Substitutions in a nanobody against a Bacteroidales DUF4397 protein

The starting design is a nanobody (VHH) that sits against the loops and neighbouring strands of a DUF4397 domain-containing protein from Bacteroidales. All structures and outcomes here are predicted by computation, and none has been measured.

Target sequence: MRTFLKIGLCLLLAAGFFACEKDETPTTGRVKVSCKSSDGLKSFIIYTDVEPPKNIIYTKENPQDNFSVDFNPGNYIYTFVKSSGTSSGLEMFQIRAGRTTKISYNNGSPTIDY

Starting nanobody: QVQLQESGGGLVQAGGSLRLSCAASGSILSASIMTWYRQAPGKQREWVATMLPGGKLYYASSVEGRFTLSRDNAKNTVYLQMNSLKPEDTAVYYCNLTDSTGEYWGQGTQVTVSS

In silico complex, binder last:
């Protein structure tokens, strides 16, 4: 009866309550990655926030187009790897609960927008 | 299942060289973090070197300039070329692979450097 009591209680017991609905807090954040097939990418990788990285938490193989991934909030490191085998370098970033972080390959000069 | 098989250890005189190999199955090396550790008797396990999927290399200061990581993707094998070996390099060397599914260890290979 909690859900019905929450809605029904707000209707039935409104005199004693301001906002009887509880706020639904997201438990994950989103990363949207912008890239194109012409970028020649072999992979996009997210590591844990240590250097040298010891763990991979996500790999997108052969990204040809924009994509997104959801993960637990925290501090991370991303990189792009080209088919040639070179990387864009390691970049620290943050995943925030209920928010979207945007990472763009930007022709080999990656950018991030929070 | 991911399995790692180390080889190339042995006995060598100070100043000599050895090449360690770590062959992987069940995972793609070029998509994994590959790390060498070593452990001498009575000491804690020590980080030696790491190779990232994009080819970036890291070395412990004690081995930088003497040890070189490389990879043969066709054989799914990583190599640790150890030159100018010293008695303090004596240890069991362990290969470690980390991918998106987990962390995996080899059985280790003994390297002994005599003075």
């Amino acid at each position: 009866m909690r859900t019905f009591l929450k809605i029904g209680l707000c209707l039935l017991l409104a005199a004693g309550f301001f906002a009887c609905e509880k706020d639904e807090t997201p438990t994950t954040g989103r990363v949207k990655v912008s890239c194109k097939s012409s970028d020649g990418l072999k992979s996009f990788i997210i590591y844990t926030d240590v250097e040298p990285p010891k763990n991979i938490i996500y790999t997108k193989e052969n990204p040809q187009d924009n994509f997104s991934v959801d993960f637990n909030p925290g501090n991370y490191i991303y990189t792009f790897v080209k088919s040639s085998g070179t990387s864009s370098g390691l970049e620290m970033f943050q995943i925030r609960a209920g928010r979207t972080t945007k990472i763009s390959y930007n022709n080999g000069s990656p950018t991030i927008d929070y | 299942q991911v399995q790692l098989q180390e080889s190339g250890g042995g006995l060598v005189q100070a100043g000599g060289s050895l090449r360690l190999s770590c062959a992987a199955s069940g995972s793609i090396l070029s998509a994994s973090i590959m790390t060498w550790y070593r452990q001498a008797p009575g000491k804690q396990r020590e980080w030696v070197a790491t190779m990232l999927p994009g080819g970036k290399l890291y070395y412990a200061s004690s081995v930088e300039g003497r040890f070189t990581l490389s990879r043969d993707n066709a054989k799914n094998t990583v190599y640790l070329q150890m030159n100018s070996l010293k008695p303090e390099d004596t240890a069991v060397y362990y290969c470690n692979l980390t991918d998106s599914t987990g962390e995996y260890w080899g059985q280790g290979t003994q390297v002994t450097v005599s003075s």

Numbering is sequential along each chain and follows no antibody scheme. In the binder's CDR1, I33 rests on target Y47 and the loop from P53 to I56. Framework W47 and CDR2 T50 meet target P52. Further along CDR2, L52 lies against target P53 and L90, and the binder's own P53 against target I45 and Y47. Binder K56 forms a salt bridge with target E51, while binder Y58 hydrogen-bonds to that glutamate and covers target P52 and P53. Each candidate makes substitutions in the best binder so far, called the incumbent, and is compared with it.

Candidate 1 is S32→D + G54→N. S32 only brushes target I56, and G54 lightly touches target V81 and G85. Predicted binding is greatly reduced. No reliable bound arrangement emerges, so contacts cannot show which substitution is responsible.

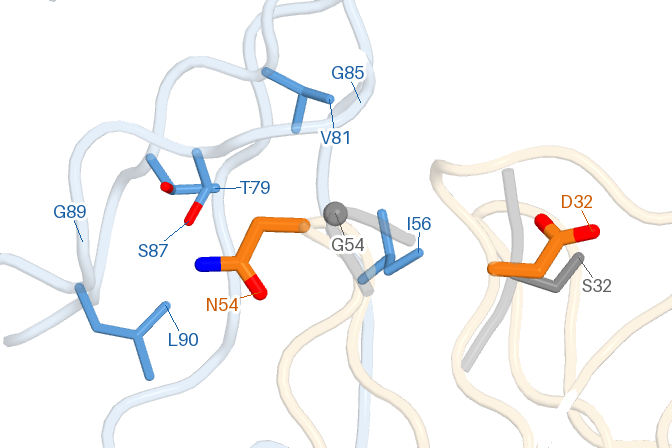
S32→D + G54→N overlaid on the incumbent's pose, with old side chains gray, new ones orange and target residues, including I56, V81 and G85, blue. The close-ups each come from a single predicted structure, whose polar contacts are dashed; only those that persist from model to model count as bonds in the text.

Candidate 2, S32→T + P53→F, changes the same serine and the binder proline that rests on target I45 and Y47. It is expected to be a much weaker binder, and its position on the target is uncertain. Losing proline's rigidity may unsettle CDR2, although the threonine could also contribute.

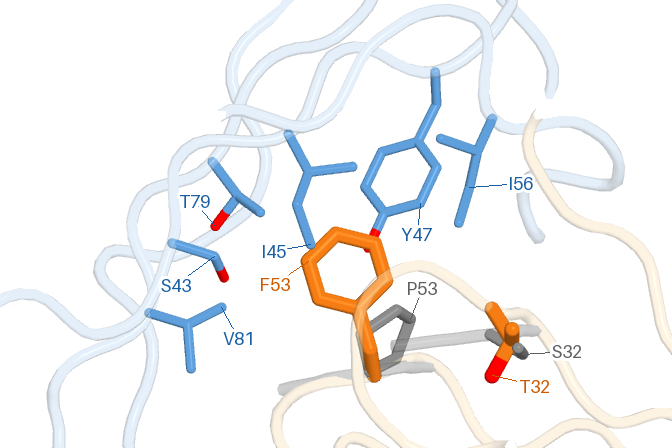
S32→T + P53→F overlaid on the incumbent's pose, near target I45, Y47 and I56.

Candidate 3 makes S100→L in CDR3, where serine grazes target I56. Predicted binding is improved, and this becomes the incumbent. Leucine lies against target I56, I57 and Y58, probably burying hydrophobic surface that the short, polar serine leaves exposed.

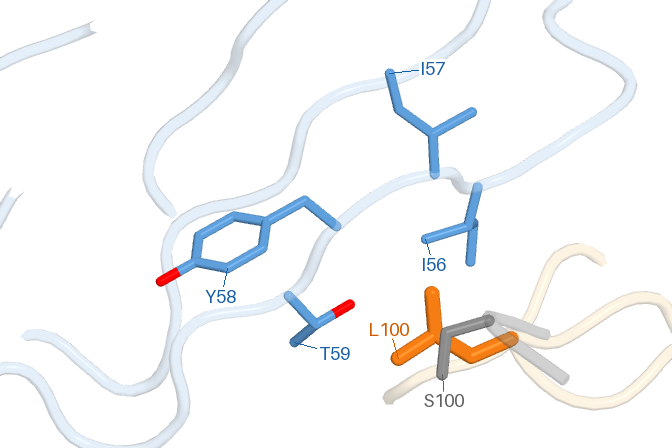
S100→L beside target I56, I57, Y58 and T59.

Candidate 4, P53→A + G54→P, moves the binder's proline from its place on target I45 and Y47 to the glycine position, which skims target V81 and G85 to S87. The pair is predicted to impair binding severely, and no dependable complex results. Proline restricts the backbone where glycine frees it, so the turn may lose its shape.

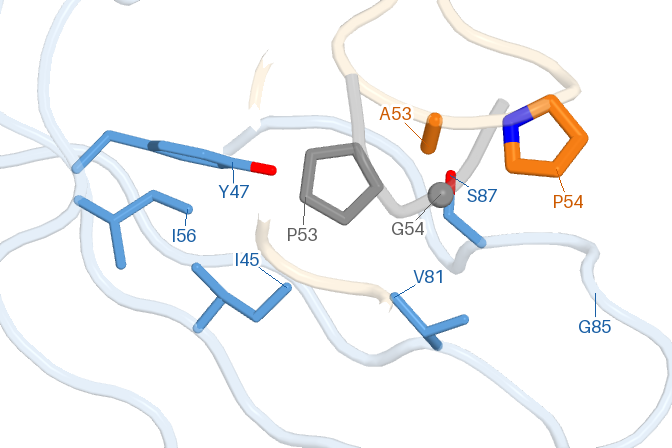
P53→A + G54→P overlaid on the incumbent's pose, near target I45, Y47, V81 and S87.

Candidate 5 is Y58→R, replacing the tyrosine that hydrogen-bonds to target E51 and covers target P52 and P53. Predicted binding is essentially unchanged, so the incumbent stays. Arginine forms a salt bridge with E51 and keeps P52 but gives up P53, while several contacts shift elsewhere. The charge pairing may roughly repay the lost aromatic packing.

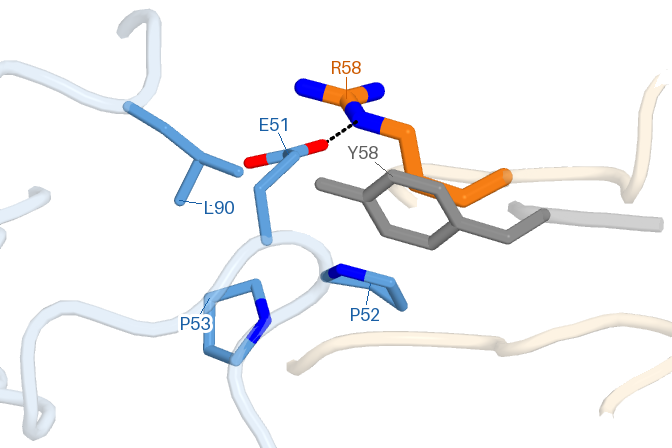
Y58→R beside target E51, P52, P53 and L90.

In candidate 6, L52→P replaces the leucine spanning target P53 and L90. Predicted binding is sharply reduced. The new proline keeps target P53 but does not reach L90, which binder K56 also loses, although binder Y58 now touches it. Poorer hydrophobic cover and a constrained backbone are both plausible causes.

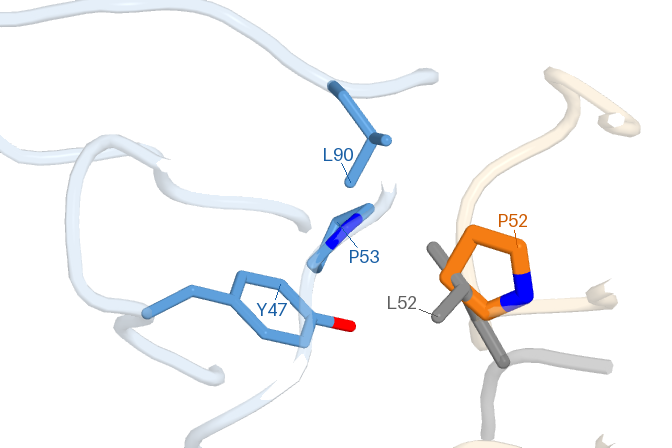
L52→P beside target Y47, P53 and L90.

Candidate 7 is S30→E + G54→V. S30 hydrogen-bonds to target K42, and G54 lies close to target V81 and G85 to S87. This is expected to be a far weaker binder, and it cannot be placed with confidence. Glutamate could in principle pair with the lysine, but a branched valine may fit the CDR2 turn poorly.

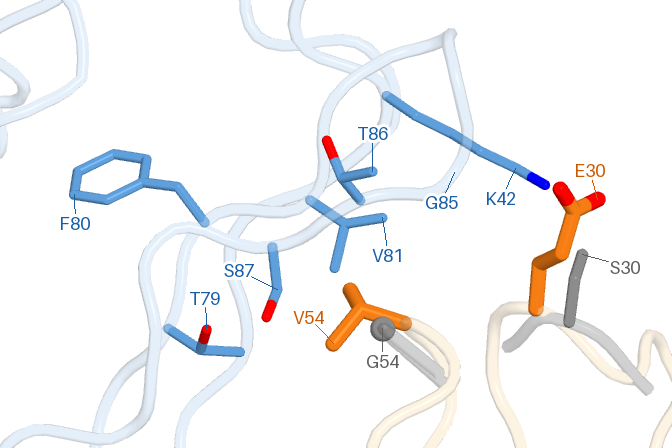
S30→E + G54→V overlaid on the incumbent's pose, near target K42, V81 and G85 to S87.

Candidate 8 makes L29→I at a CDR1 position with no persistent target contact. The substitution is predicted to improve binding and joins L100 in the incumbent. Isoleucine makes no lasting contact either, so the interface does not explain the gain.

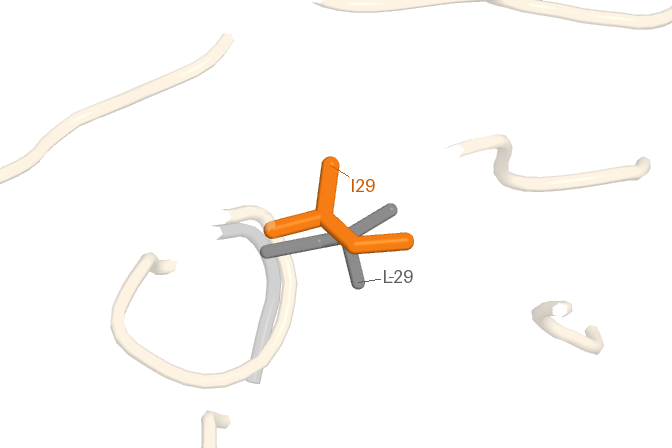
L29→I, with no target residue near enough to draw.

Candidate 9, G54→S + Y58→T, alters the glycine beside target V81 and the tyrosine over target E51 to P53. Predicted binding falls steeply, leaving no trustworthy pose. Threonine probably lacks tyrosine's reach, and even serine may disturb the turn, but the effects cannot be separated.

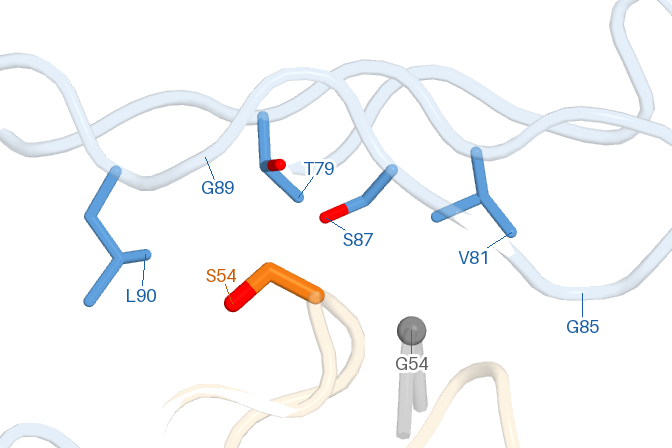
G54→S beside target V81, G85, S87 and L90.

Candidate 10 applies Y58→R to the current incumbent, whose tyrosine still engages target E51, P52 and P53. Predicted binding is greatly reduced, and the placement is unreliable. Only L29→I distinguishes this sequence from candidate 5, so the arginine's effect appears sensitive to its background, for reasons the contacts do not reveal.

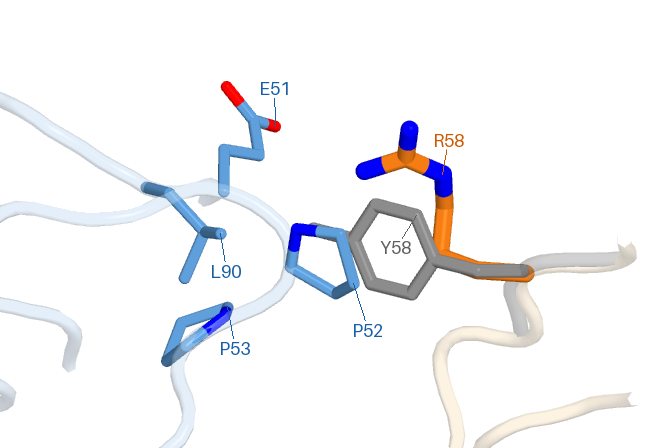
Y58→R overlaid on the incumbent's pose, near target E51, P52 and P53.

Candidate 11 is G54→H + L100→I. The glycine skims target V81 and G85 to S87, and the leucine covers target I56 to Y58. The result is expected to be a weaker binder. Histidine packs against target V81, S87 and L90, and isoleucine keeps leucine's partners. The added contact may come with backbone strain, or isoleucine may fit less well.

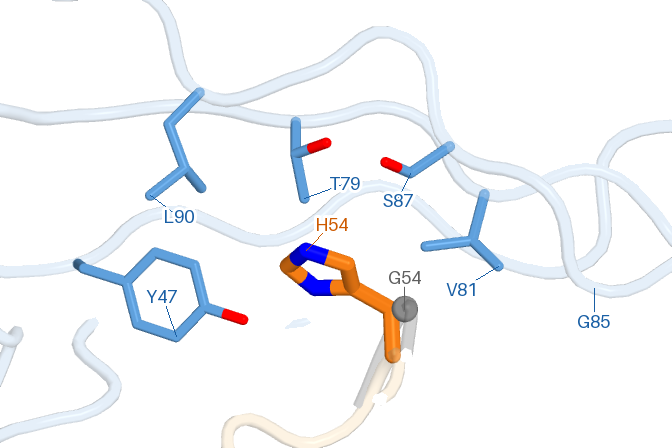
G54→H beside target V81, S87 and L90.

Candidate 12, Y58→R + T98→E, replaces the tyrosine over target E51 to P53 and a CDR3 threonine in slight contact with target K54, N55 and I56. The pair is predicted to impair binding heavily, with no settled pose. Since Y58→R alone does likewise in this incumbent, little can be learned about the glutamate.

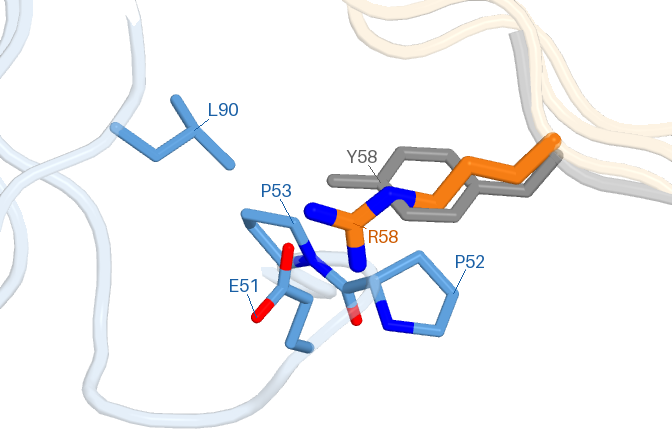
Y58→R overlaid on the incumbent's pose, with target E51, P52, P53 and L90.

Candidate 13 makes G54→K alone, next to target V81 and G85 to S87. Predicted binding is much reduced, and no convincing complex forms. Here the loss belongs to position 54, which probably needs glycine's small size or backbone freedom.

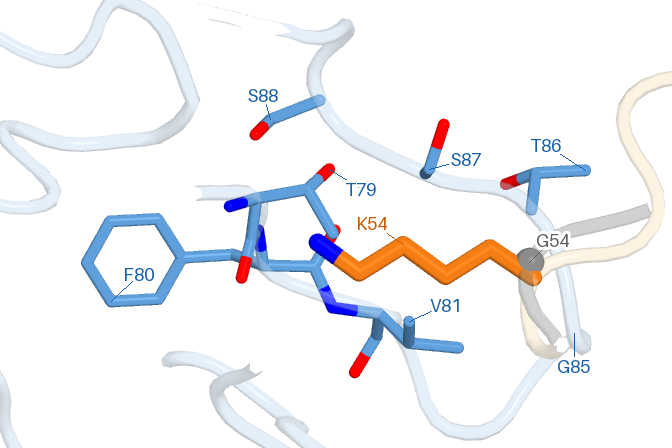
G54→K overlaid on the incumbent's pose, near target V81 and G85 to S88.

Candidate 14 is I33→Y, at the residue nestled between target Y47 and the loop from P53 to I56. A far weaker binder is expected, with an uncertain pose. The larger aromatic ring may be too bulky for a space that isoleucine already fills.

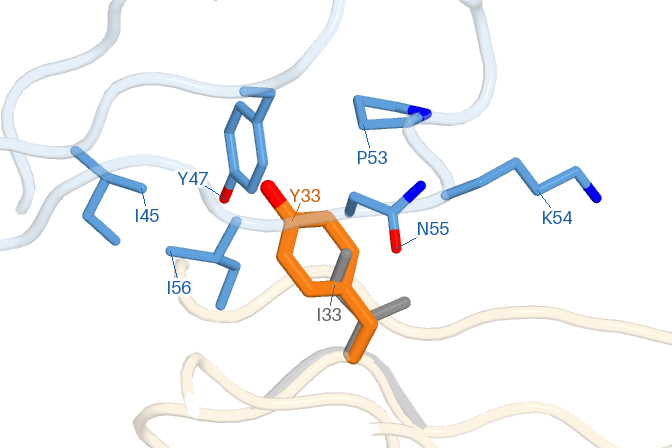
I33→Y overlaid on the incumbent's pose, near target Y47 and P53 to I56.

Candidate 15 is K56→I + T98→N. In the incumbent, K56 leans on target L90, and T98 grazes target K54 to I56. Predicted binding is improved, and both substitutions are carried forward. Isoleucine contacts target S87 and L90, while asparagine hydrogen-bonds to the backbone of target K54. A nonpolar side chain suits the leucine and an amide suits exposed backbone, so either or both may help.

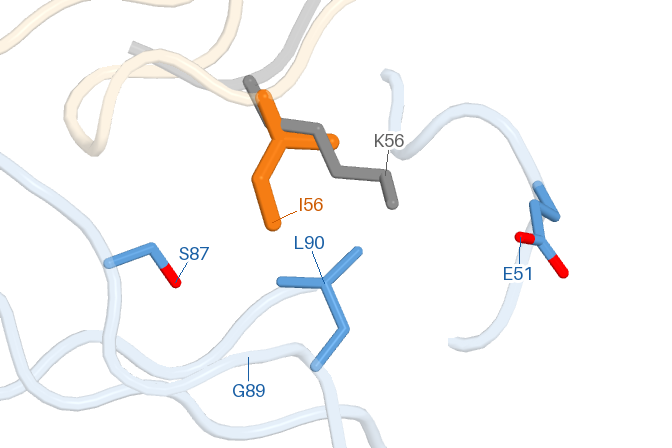
K56→I beside target E51, S87, G89 and L90.

Candidate 16 is Y58→R + E103→D. The tyrosine now rests on target E51 to P53 without its hydrogen bond, and E103 in CDR3 has no stable target contact. This is expected to be a stronger binder and becomes the incumbent. Arginine forms a salt bridge with target E51 and contacts P52, while aspartate just reaches target K54 and N55. Binder N98 engages that loop more closely, although binder L52 and P53 lose target Y47. Arginine may cost less when there is no tyrosine hydrogen bond to lose, or the aspartate may help CDR3 settle, but neither is tested alone in this background.

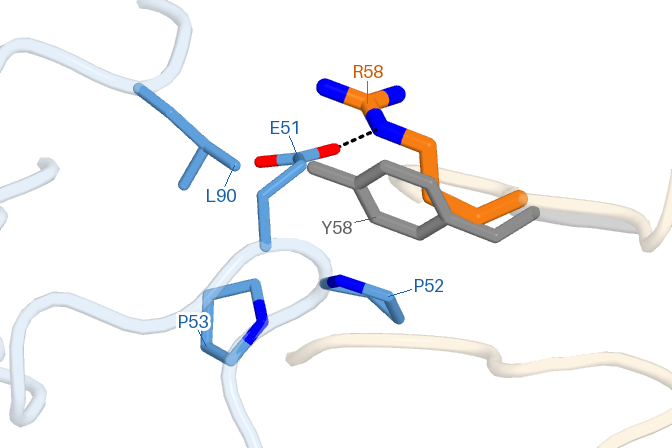
Y58→R with target E51, P52, P53 and L90.

Candidate 16 is the best design overall. It carries L29→I + K56→I + Y58→R + T98→N + S100→L + E103→D and is expected to be a much stronger binder than the start, with a confidently modelled interface.

Final nanobody: QVQLQESGGGLVQAGGSLRLSCAASGSIISASIMTWYRQAPGKQREWVATMLPGGILRYASSVEGRFTLSRDNAKNTVYLQMNSLKPEDTAVYYCNLNDLTGDYWGQGTQVTVSS

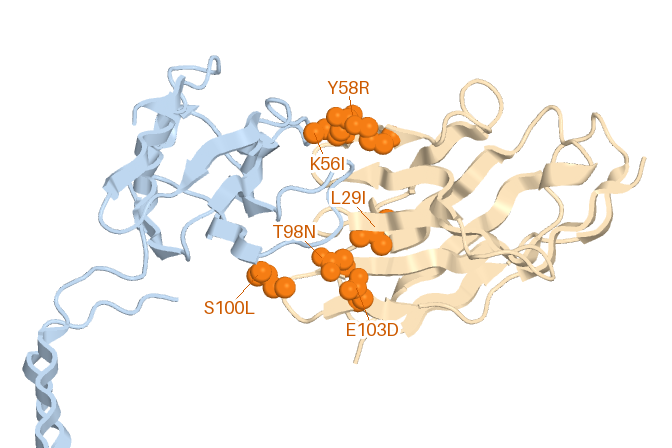
The final complex, with the target pale blue, the binder pale orange and side chains that differ from the start as orange spheres.

The predictions favor a binder that grips the target loop from E51 to I56 and covers the hydrophobic patches on either side. Binder I33, W47, T50 and L52 hold the loop, helped by an amide at position 98 that bonds to its backbone. On one side, leucine at binder position 100 covers target I56 to Y58. On the other, nonpolar side chains at binder positions 52 and 56 cover target L90. Binder position 58 meets target E51 with tyrosine or, in some backgrounds only, arginine. Isoleucine is preferred to leucine at binder position 29, without an evident contact to explain it.

The predictions also favor keeping binder P53 and G54, whose glycine backbone hydrogen-bonds to that of target S87 in the final design. Every candidate that replaces either fares worse, although only G54→K is tested alone. They likewise argue against proline at binder position 52, tyrosine at 33, and assuming that a substitution will behave the same way once other residues have changed.